A nanobody against PTS glucose transporter subunit IIA

The nanobody covers a patch of helix, loop and strand on the bacterial PTS glucose transporter subunit IIA, where nonpolar side chains lie among charged and polar ones. All structures and changes in binding described here come from computer prediction, and none has been measured in the lab.

Target sequence: MFGLFSKPNESVCSPVDGTCIPMEEVKDEVFSSKMLGDGFAVVPSSGTVCAPIDGELTMLAETCHAFGMRTKSGKELLVHIGLDTVALNGEGFKVLSEQGKKVKAGDPIVEFDQKLMADKKIDTTTMVILTAGFSAPELSAFYQKQVKAGQALIQ

Starting nanobody: EVQLVESGGGLVQPGGSLTLSCAASGFTFSITGMAWYRQAPGKKRELVAGIRPGGELIYMDSVKGRFTISRDNAKNSVYLQMNSLRAEDTAVYYCAALILPRGGYRFYWGQGTLVTVSS

In silico complex, binder last:
């Protein structure tokens, strides 16, 4: 009866269209060792990266390759777009939101130029890292499956 | 400029102990994730122990109960206390930092220090 008011909707959604893969399969030993935390990754099929959860954008990288979020209940996550993409210094990224803004799952945050990334041979695998407040979430339900931005992957 | 300088490696007998140190500079140490990775000959580099940016400690299963990671923010240093050493612990050990400069993050590596466990 009180689920609407006592149970916040904090499902974690895919941030981008693509193929969901386990963090262990990311081709970077920091992400694949889960040093930053557990989570999942998406090999993108499109270039619009969205908020994966309802909350506030607490950090938006100046180089536009990553953003952090905090939910109403205090959960935190980090979205990291691609591998070694900090070195692009913002090239190929377009900001669609701003730090401090409250957003909903599926809202566009950053867009990347798919052709430019392909031309530079940039791995655009996008990681969602559950950095605080998540309790042993089930991550495997969508591994190796096509997902869409805004699609709930973790309940 | 980020610098990570490991020390304390050497030759040690099985069952022995060794303390590795990593002196860090060029970034705000107290809020940075720090880790020890190792690479044995012919193998991929693997996480041994880490301190996440939020302070959570992580260990690979084979070192739990034997190794302890710690940090000293006043000395900008991270340590790996290695006890009950085994031959399979032989590797080059790398200090690593997860740094978020100017709204991004990067992972930086030291040059490594060799630990040899041999009877």
């Amino acid at each position: 009866m009180f689920g609407l008011f006592s149970k916040p909707n904090e499902s974690v959604c895919s941030p981008v269209d693509g193929t969901c893969i386990p963090m262990e399969e990311v081709k970077d030993e920091v992400f694949s060792s889960k040093m930053l935390g557990d989570g999942f990754a998406v090999v993108p099929s499109s270039g619009t990266v969205c908020a994966p959860i309802d909350g506030e954008l607490t950090m938006l990288a100046e180089t536009c390759h990553a953003f952090g979020m905090r939910t109403k209940s205090g959960k935190e996550l980090l979205v990291h777009i691609g591998l070694d993409t900090v070195a692009l210094n913002g090239e190929g990224f377009k900001v669609l939101s701003e730090q401090g803004k409250k957003v909903k799952a599926g809202d566009p945050i950053v867009e990347f130029d798919q052709k430019l990334m392909a031309d530079k041979k940039i791995d655009t695998t996008t990681m969602v890292i559950l950095t605080a407040g998540f309790s042993a979430p089930e991550l495997s339900a969508f591994y190796q499956k096509q997902v869409k931005a805004g699609q709930a992957l973790i309940q | 400029e980020v610098q990570l300088v490991e020390s304390g490696g050497g030759l040690v007998q099985p069952g022995g102990s060794l303390t590795l140190s990593c002196a860090a500079s060029g970034f705000t140490f107290s809020i940075t994730g720090m880790a020890w990775y190792r690479q044995a000959p012919g193998k991929k580099r693997e996480l041994v122990a880490g301190i996440r940016p939020g302070g959570e400690l992580i260990y690979m299963d084979s070192v739990k109960g034997r190794f302890t990671i710690s940090r000293d923010n006043a000395k900008n240093s991270v340590y790996l206390q290695m006890n009950s050493l085994r031959a399979e612990d032989t590797a080059v050990y790398y200090c690593a930092a997860l740094i978020l400069p100017r709204g991004g993050y990067r992972f930086y590596w030291g040059q490594g220090t060799l630990v040899t466990v041999s009877s």

Residues are numbered sequentially along each chain, not by an antibody scheme. At the start, binder Ala35 in CDR1 and Arg52 in CDR2 lie against target Met35, and Arg52 hydrogen bonds to the backbone of target Lys34 and Met35. In CDR3, Leu98 meets target Leu36, Tyr105 meets target Phe31, Leu36 and His80, and Phe107 meets target Val30 and Met35. From the framework, Tyr37 and Leu47 contact target Ser33, while Arg45 and Trp109 contact target Glu29. Each step mutates the baseline, meaning the best nanobody so far.

Step 1, Arg52→Val/Ile58→Leu in CDR2, is predicted to weaken binding greatly. The variant has no reliable placement on the target, so its contacts cannot be read. Valine cannot supply arginine's hydrogen bonds to the target backbone, a likelier cause than the change at Ile58, which only grazes target Lys34 and Met35.

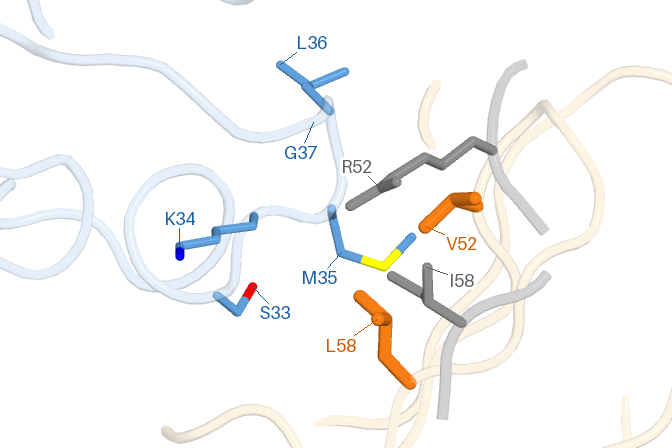
Arg52→Val/Ile58→Leu beside target Ser33 to Gly37, with old side chains in gray, new ones in orange and target residues in blue. In every panel, a dashed line is a polar contact in that particular model; a bond that most other predictions lack is treated as absent in the text.

In step 2, Arg52→Lys/Gly103→Pro, the modelled interaction gets much weaker, and the complex is again uncertain. Lysine keeps the positive charge but lacks arginine's flat, branched group of hydrogen bond donors. Proline may also strain CDR3 where Gly103 skims target Ala61, Glu62 and His65, so either mutation could be responsible.

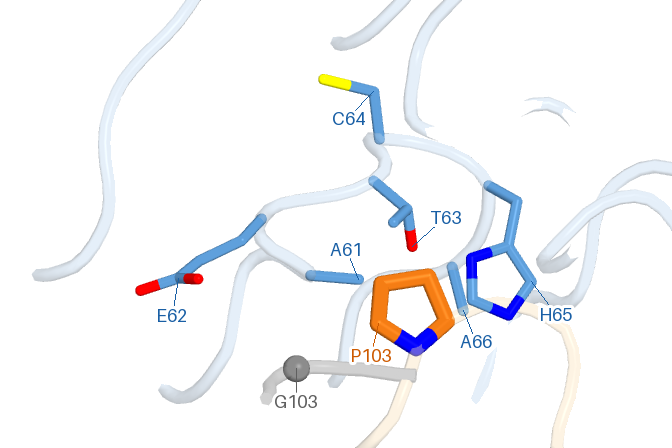
Gly103→Pro near target Ala61 to Ala66, with the variant laid onto the earlier design's pose.

Step 3 makes Arg52→Trp/Tyr105→His and is predicted to weaken binding sharply. No dependable pose emerges. Rigid tryptophan probably cannot reach the target backbone as arginine does, and histidine offers less nonpolar surface than tyrosine to target Phe31 and Leu36.

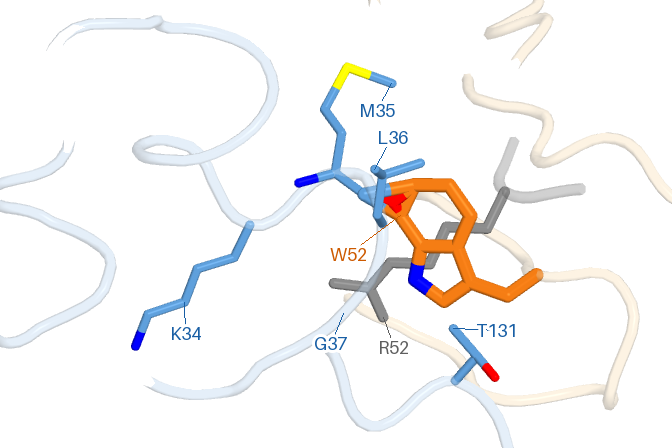
Arg52→Trp with target Lys34 to Gly37 and Thr131.

With Gly33→Tyr/Arg106→Ile in step 4, the modelled interaction gets weaker. The new CDR1 tyrosine rests on target Met35 and Leu36, where glycine hardly reaches Met35. However, CDR3 position 106 loses its faint contact with target Val86, and the salt bridge from binder Arg45 to target Glu29 disappears. The added packing apparently does not repay those losses.

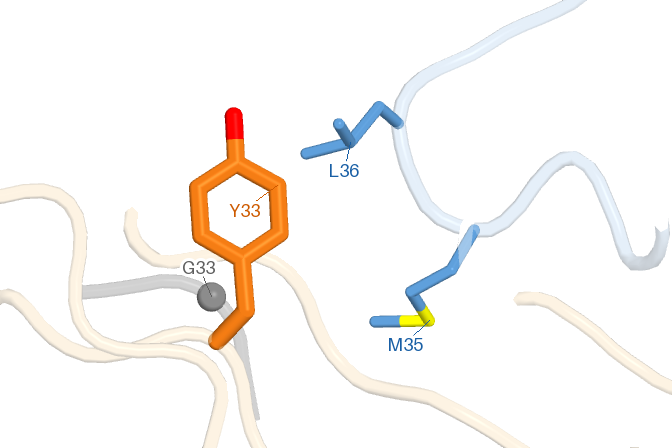
Gly33→Tyr next to target Met35 and Leu36.

Step 5, Arg102→Gly/Gly104→Asp in CDR3, is predicted to strengthen binding and becomes the baseline. Position 102 gives up a marginal contact with target Glu62, while position 104 trades light contact with target Ala61 and His65 for light contact with Val86. Binder Leu98 gains packing against target Met35. These small changes explain little, although moving a flexible glycine along the loop may let it settle more favorably.

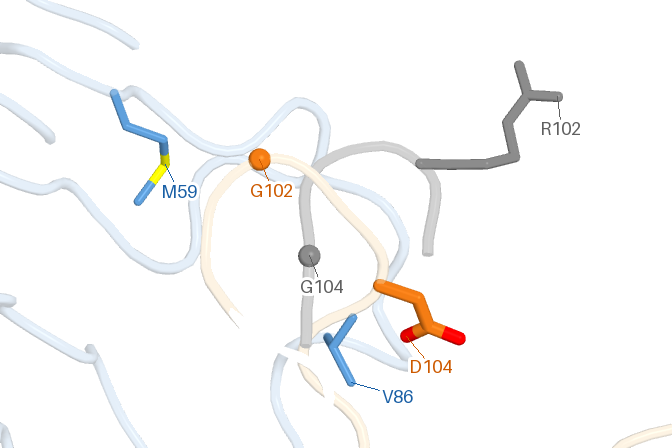
Arg102→Gly/Gly104→Asp with target Met59 and Val86, the old binder laid onto the new pose.

Step 6, Ile51→Phe/Phe107→Arg, leaves the modelled interaction about the same and is not kept. Binder Phe107, which in this baseline sits against target Val30, Phe31 and Leu36, gives way to an arginine that forms salt bridges with target Asp28 and Asp84. Charge pairing may thus offset the lost nonpolar contact. CDR2 position 51 stays at the fringe of target Met35, while binder Pro53 gains packing with target Leu36 and binder Ile58 loses it with Met35.

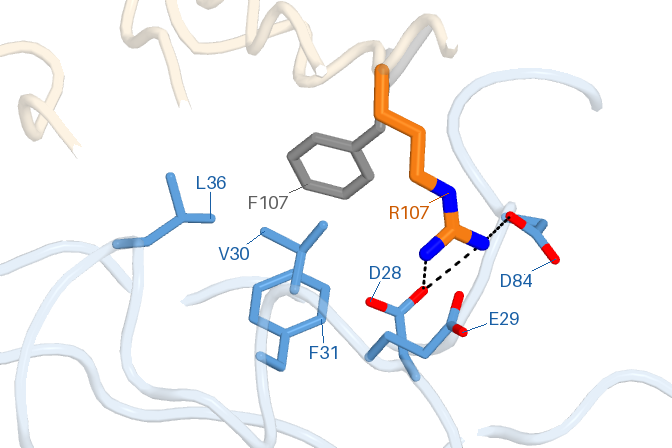
Phe107→Arg among target Asp28 to Phe31, Leu36 and Asp84.

Arg52→Gln/Asp104→Val, step 7, makes the modelled interaction far weaker, with no trustworthy pose. Glutamine can donate hydrogen bonds, but it is shorter than arginine and may not reach the backbone of target Lys34 and Met35. The cost of removing binder Asp104, near target Val86, cannot be separated from this.

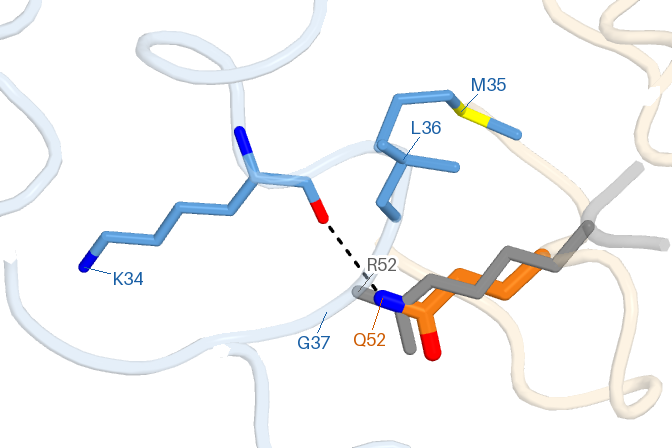
Arg52→Gln facing target Lys34 to Gly37.

Step 8 introduces Ala35→Trp/Phe107→Tyr, which is predicted to weaken binding greatly. Both new rings contact target Met35, and position 107 leaves target Val30, Phe31 and Leu36. The nanobody shifts, gaining contacts through Arg52 and Pro53 but losing the Tyr37 hydrogen bond to target Ser33 and the Arg45 salt bridge to target Glu29. A plausible reading is that tryptophan overfills the space alanine occupies and pushes the framework away.

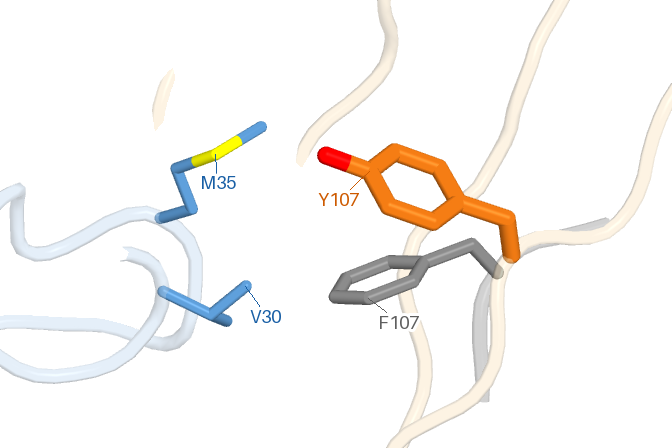
Phe107→Tyr with target Val30 and Met35, the old binder laid onto the new pose.

The mutations in step 9 are Leu98→Tyr/Pro101→Trp, both in CDR3, and the modelled interaction gets weaker. Leucine fits against target Val30 and Met35, whereas tyrosine meets Leu36 instead. Position 101 has no lasting target contact either way. The loss may reflect a poorer fit of the ring at 98 or a change in loop shape.

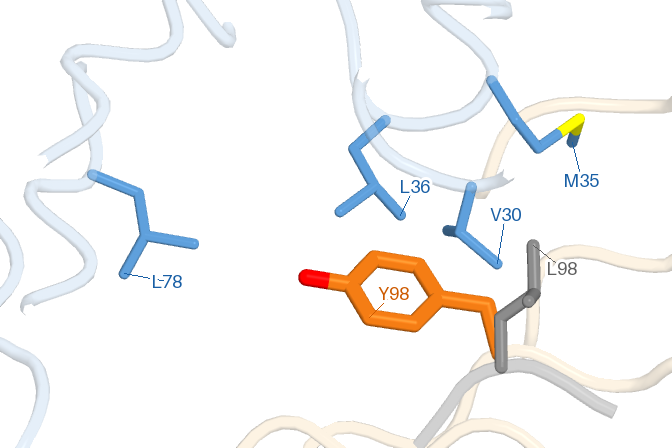
Leu98→Tyr among target Val30, Met35, Leu36 and Leu78.

Step 10, Gly50→Glu/Pro101→Gln, is predicted to weaken binding severely, leaving the nanobody's position unresolved. Gly50 in CDR2 lies just within reach of target Met35, so glutamate would probably crowd a charge against that nonpolar side chain. Binder Pro101 has no stable contact to lose, though it may shape CDR3.

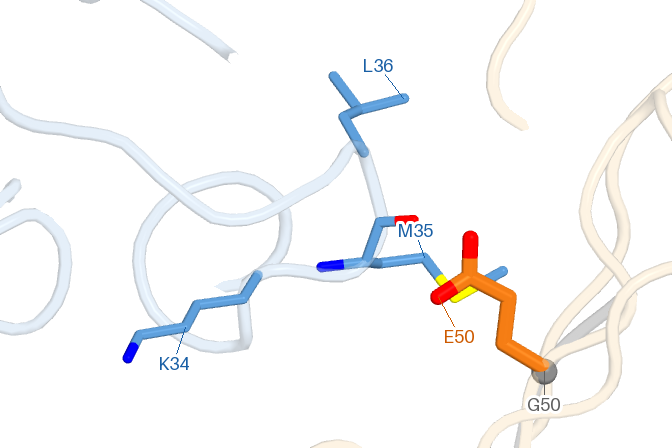
Gly50→Glu near target Lys34, Met35 and Leu36, with the variant laid onto the earlier design's pose.

In step 11, Pro101→Val/Phe107→Leu, the modelled interaction gets stronger, and both mutations join the baseline. Binder Leu107 lies against target Glu29 and Val30, replacing the ring's contacts with Val30, Phe31 and Leu36, while Val101 stays off the target. The pose shifts: binder Asp104 now packs against and hydrogen bonds to target His80, and binder Tyr37 loses its packing with Glu29. The smaller leucine may allow this seating, but so may freeing the loop from proline.

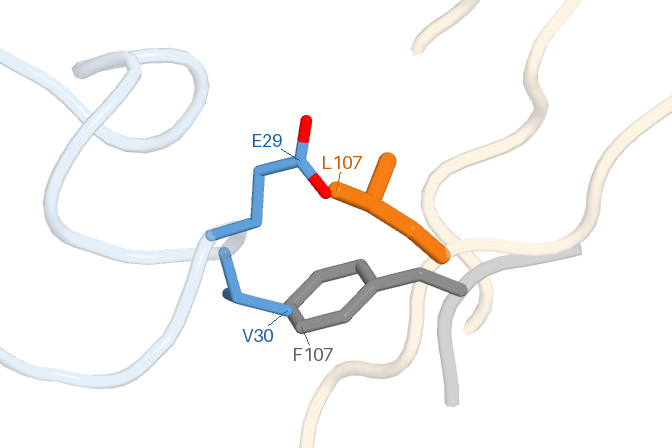
Phe107→Leu with target Glu29 and Val30, the old binder laid onto the new pose.

Step 12 brings Arg52→Met/Tyr105→Val and is predicted to weaken binding by a wide margin. No credible complex results. Methionine is long enough to imitate arginine's packing against target Met35 and Gly37, but its side chain cannot donate the hydrogen bond to the Lys34 backbone. Valine may also fall short of target Leu36, which Tyr105 reaches.

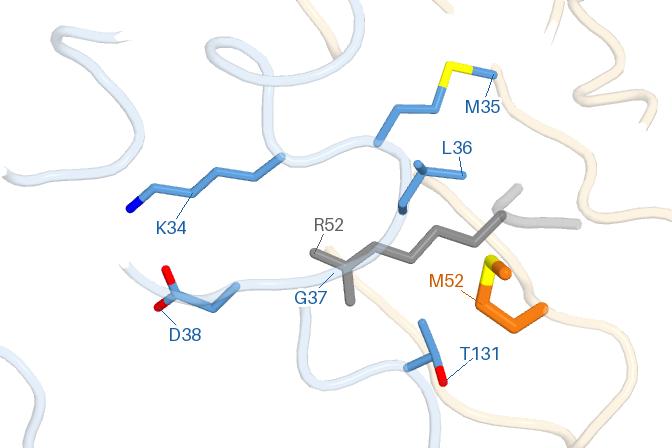
Arg52→Met beside target Lys34 to Asp38 and Thr131.

With Ile31→Glu/Leu100→Tyr in step 13, the modelled interaction gets stronger, and this variant becomes the baseline. Neither position 31 in CDR1 nor position 100 in CDR3 holds a persistent target contact before or after, so the contacts do not explain the gain.

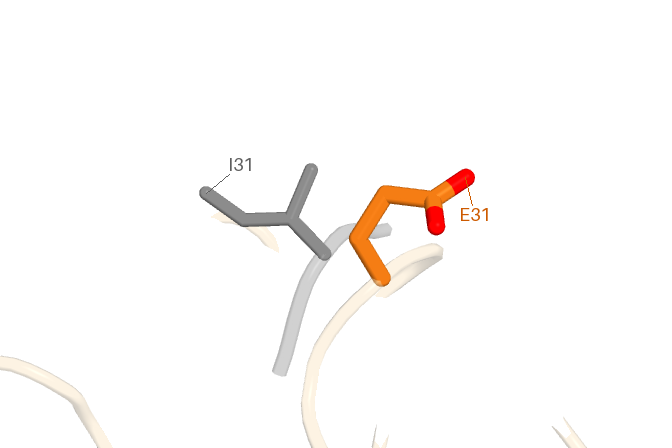
Ile31→Glu, with no target residue close enough to be drawn.

Step 14, Gly33→Val/Ala35→Met in CDR1, makes the modelled interaction much weaker. Both larger side chains press on the target's Met35, and the nanobody moves. Binder Leu47 and Arg52 gain hydrogen bonds, but Tyr37 loses target Ser33 and Arg45 loses its salt bridge to target Glu29. As in step 8, bulk here seems to lever the framework out of place.

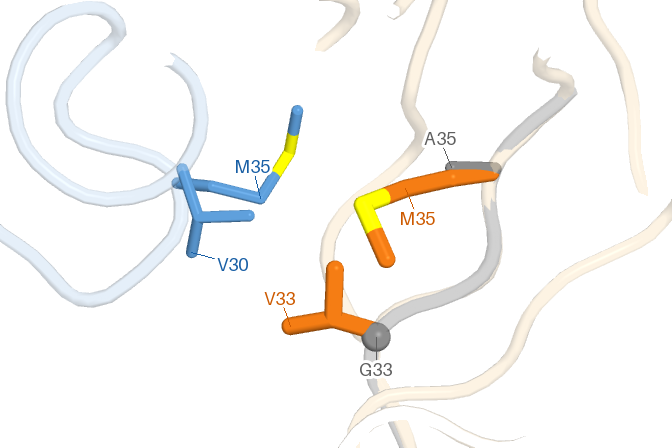
Gly33→Val/Ala35→Met with target Val30 and Met35, the old binder laid onto the new pose.

Gly102→Arg/Asp104→Gly, step 15, is predicted to weaken binding greatly. It undoes step 5 in the newer setting. Position 102 only brushes target Val86 with either residue, whereas glycine at 104 loses the hydrogen bond to target His80 and the packing against His80 and Val86. That points to the loss of aspartate as the likelier cause.

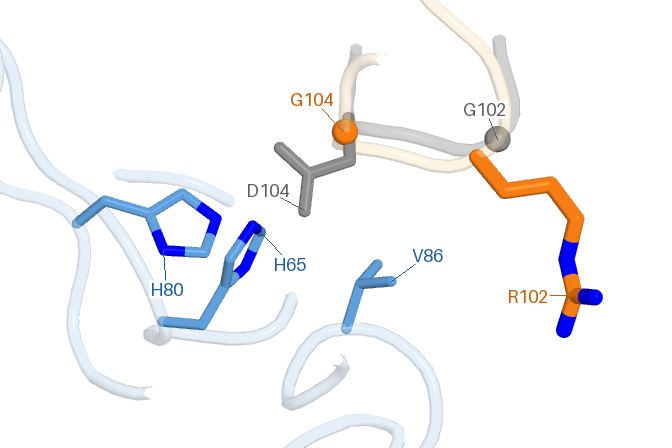
Gly102→Arg/Asp104→Gly near target His65, His80 and Val86.

In step 16, Leu98→Met/Asp104→Phe, the modelled interaction gets far weaker. Binder Met98 keeps leucine's partners, target Val30, Met35 and Leu36. Phe104 lies against target Phe31, Leu36 and His80, but leaves Val86 and cannot make aspartate's hydrogen bond. This suggests that a polar partner suits His80 better than extra nonpolar surface, though methionine may carry its own cost.

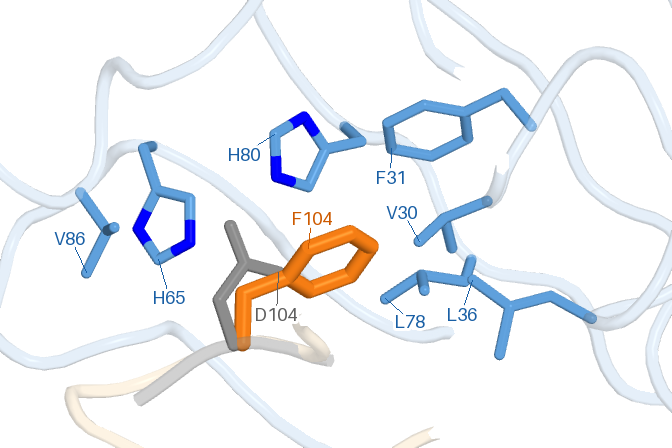
Asp104→Phe amid target residues including Phe31, Leu36, His80 and Val86.

Step 17, Ile51→Met/Tyr105→Leu, is predicted to weaken binding sharply. Position 51 still only skims target Met35, position 105 still rests on target Leu36, and binder Arg52 even gains a hydrogen bond to the Met35 backbone. The contacts do not account for so large a loss.

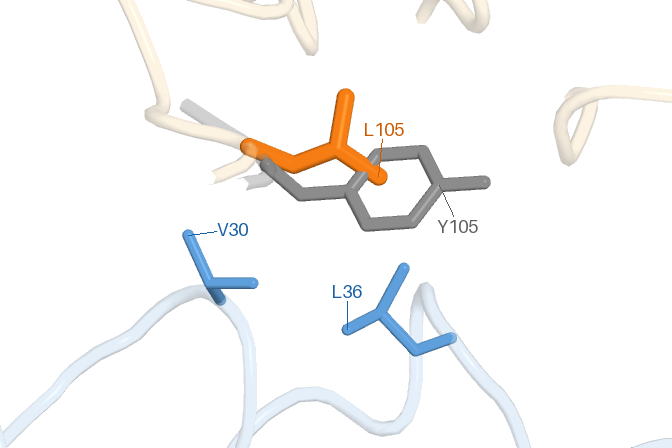
Tyr105→Leu next to target Val30 and Leu36.

The best design is the baseline from step 13, carrying Ile31→Glu/Leu100→Tyr/Pro101→Val/Arg102→Gly/Gly104→Asp/Phe107→Leu. Its interface is modelled with confidence, and its predicted binding is far stronger than that of the starting nanobody.

Final nanobody: EVQLVESGGGLVQPGGSLTLSCAASGFTFSETGMAWYRQAPGKKRELVAGIRPGGELIYMDSVKGRFTISRDNAKNSVYLQMNSLRAEDTAVYYCAALIYVGGDYRLYWGQGTLVTVSS

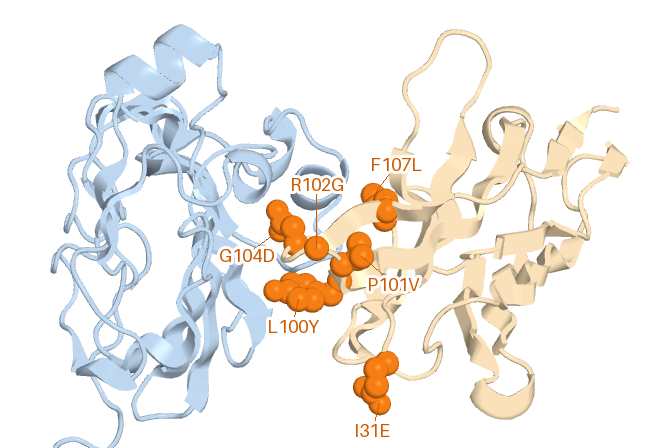
The whole final complex, with the target in pale blue, the binder in pale orange and side chains that differ from the start as orange spheres.

The predictions favor a binder that surrounds target Val30, Met35 and Leu36 with nonpolar side chains of modest size and secures the edges with polar bonds. Because every step changes a pair of residues, preferences at single positions are inferences. The most consistent is for arginine at binder position 52, hydrogen bonded to the target backbone at Lys34: every variant that replaces it lacks a reliable pose. Binder Tyr37 and Arg45 hold target Ser33 and Glu29, supported by Leu47 and Trp109. In CDR3, aspartate is favored at 104 as a partner for target His80, beside Gly103, whose backbone hydrogen bonds to target His65.

For the nonpolar center, the predictions favor leucine at binder positions 98 and 107 and keeping tyrosine at 105, although arginine at 107 appears tolerated by pairing with target aspartates. Binder positions 33, 35 and 50 are best left as glycine, alanine and glycine, which seems to leave room for target Met35. The changes to avoid are bulk or charge at those small positions, removal of Arg52 or Asp104, and extra packing that costs the polar bonds to target Glu29, Ser33 or His80.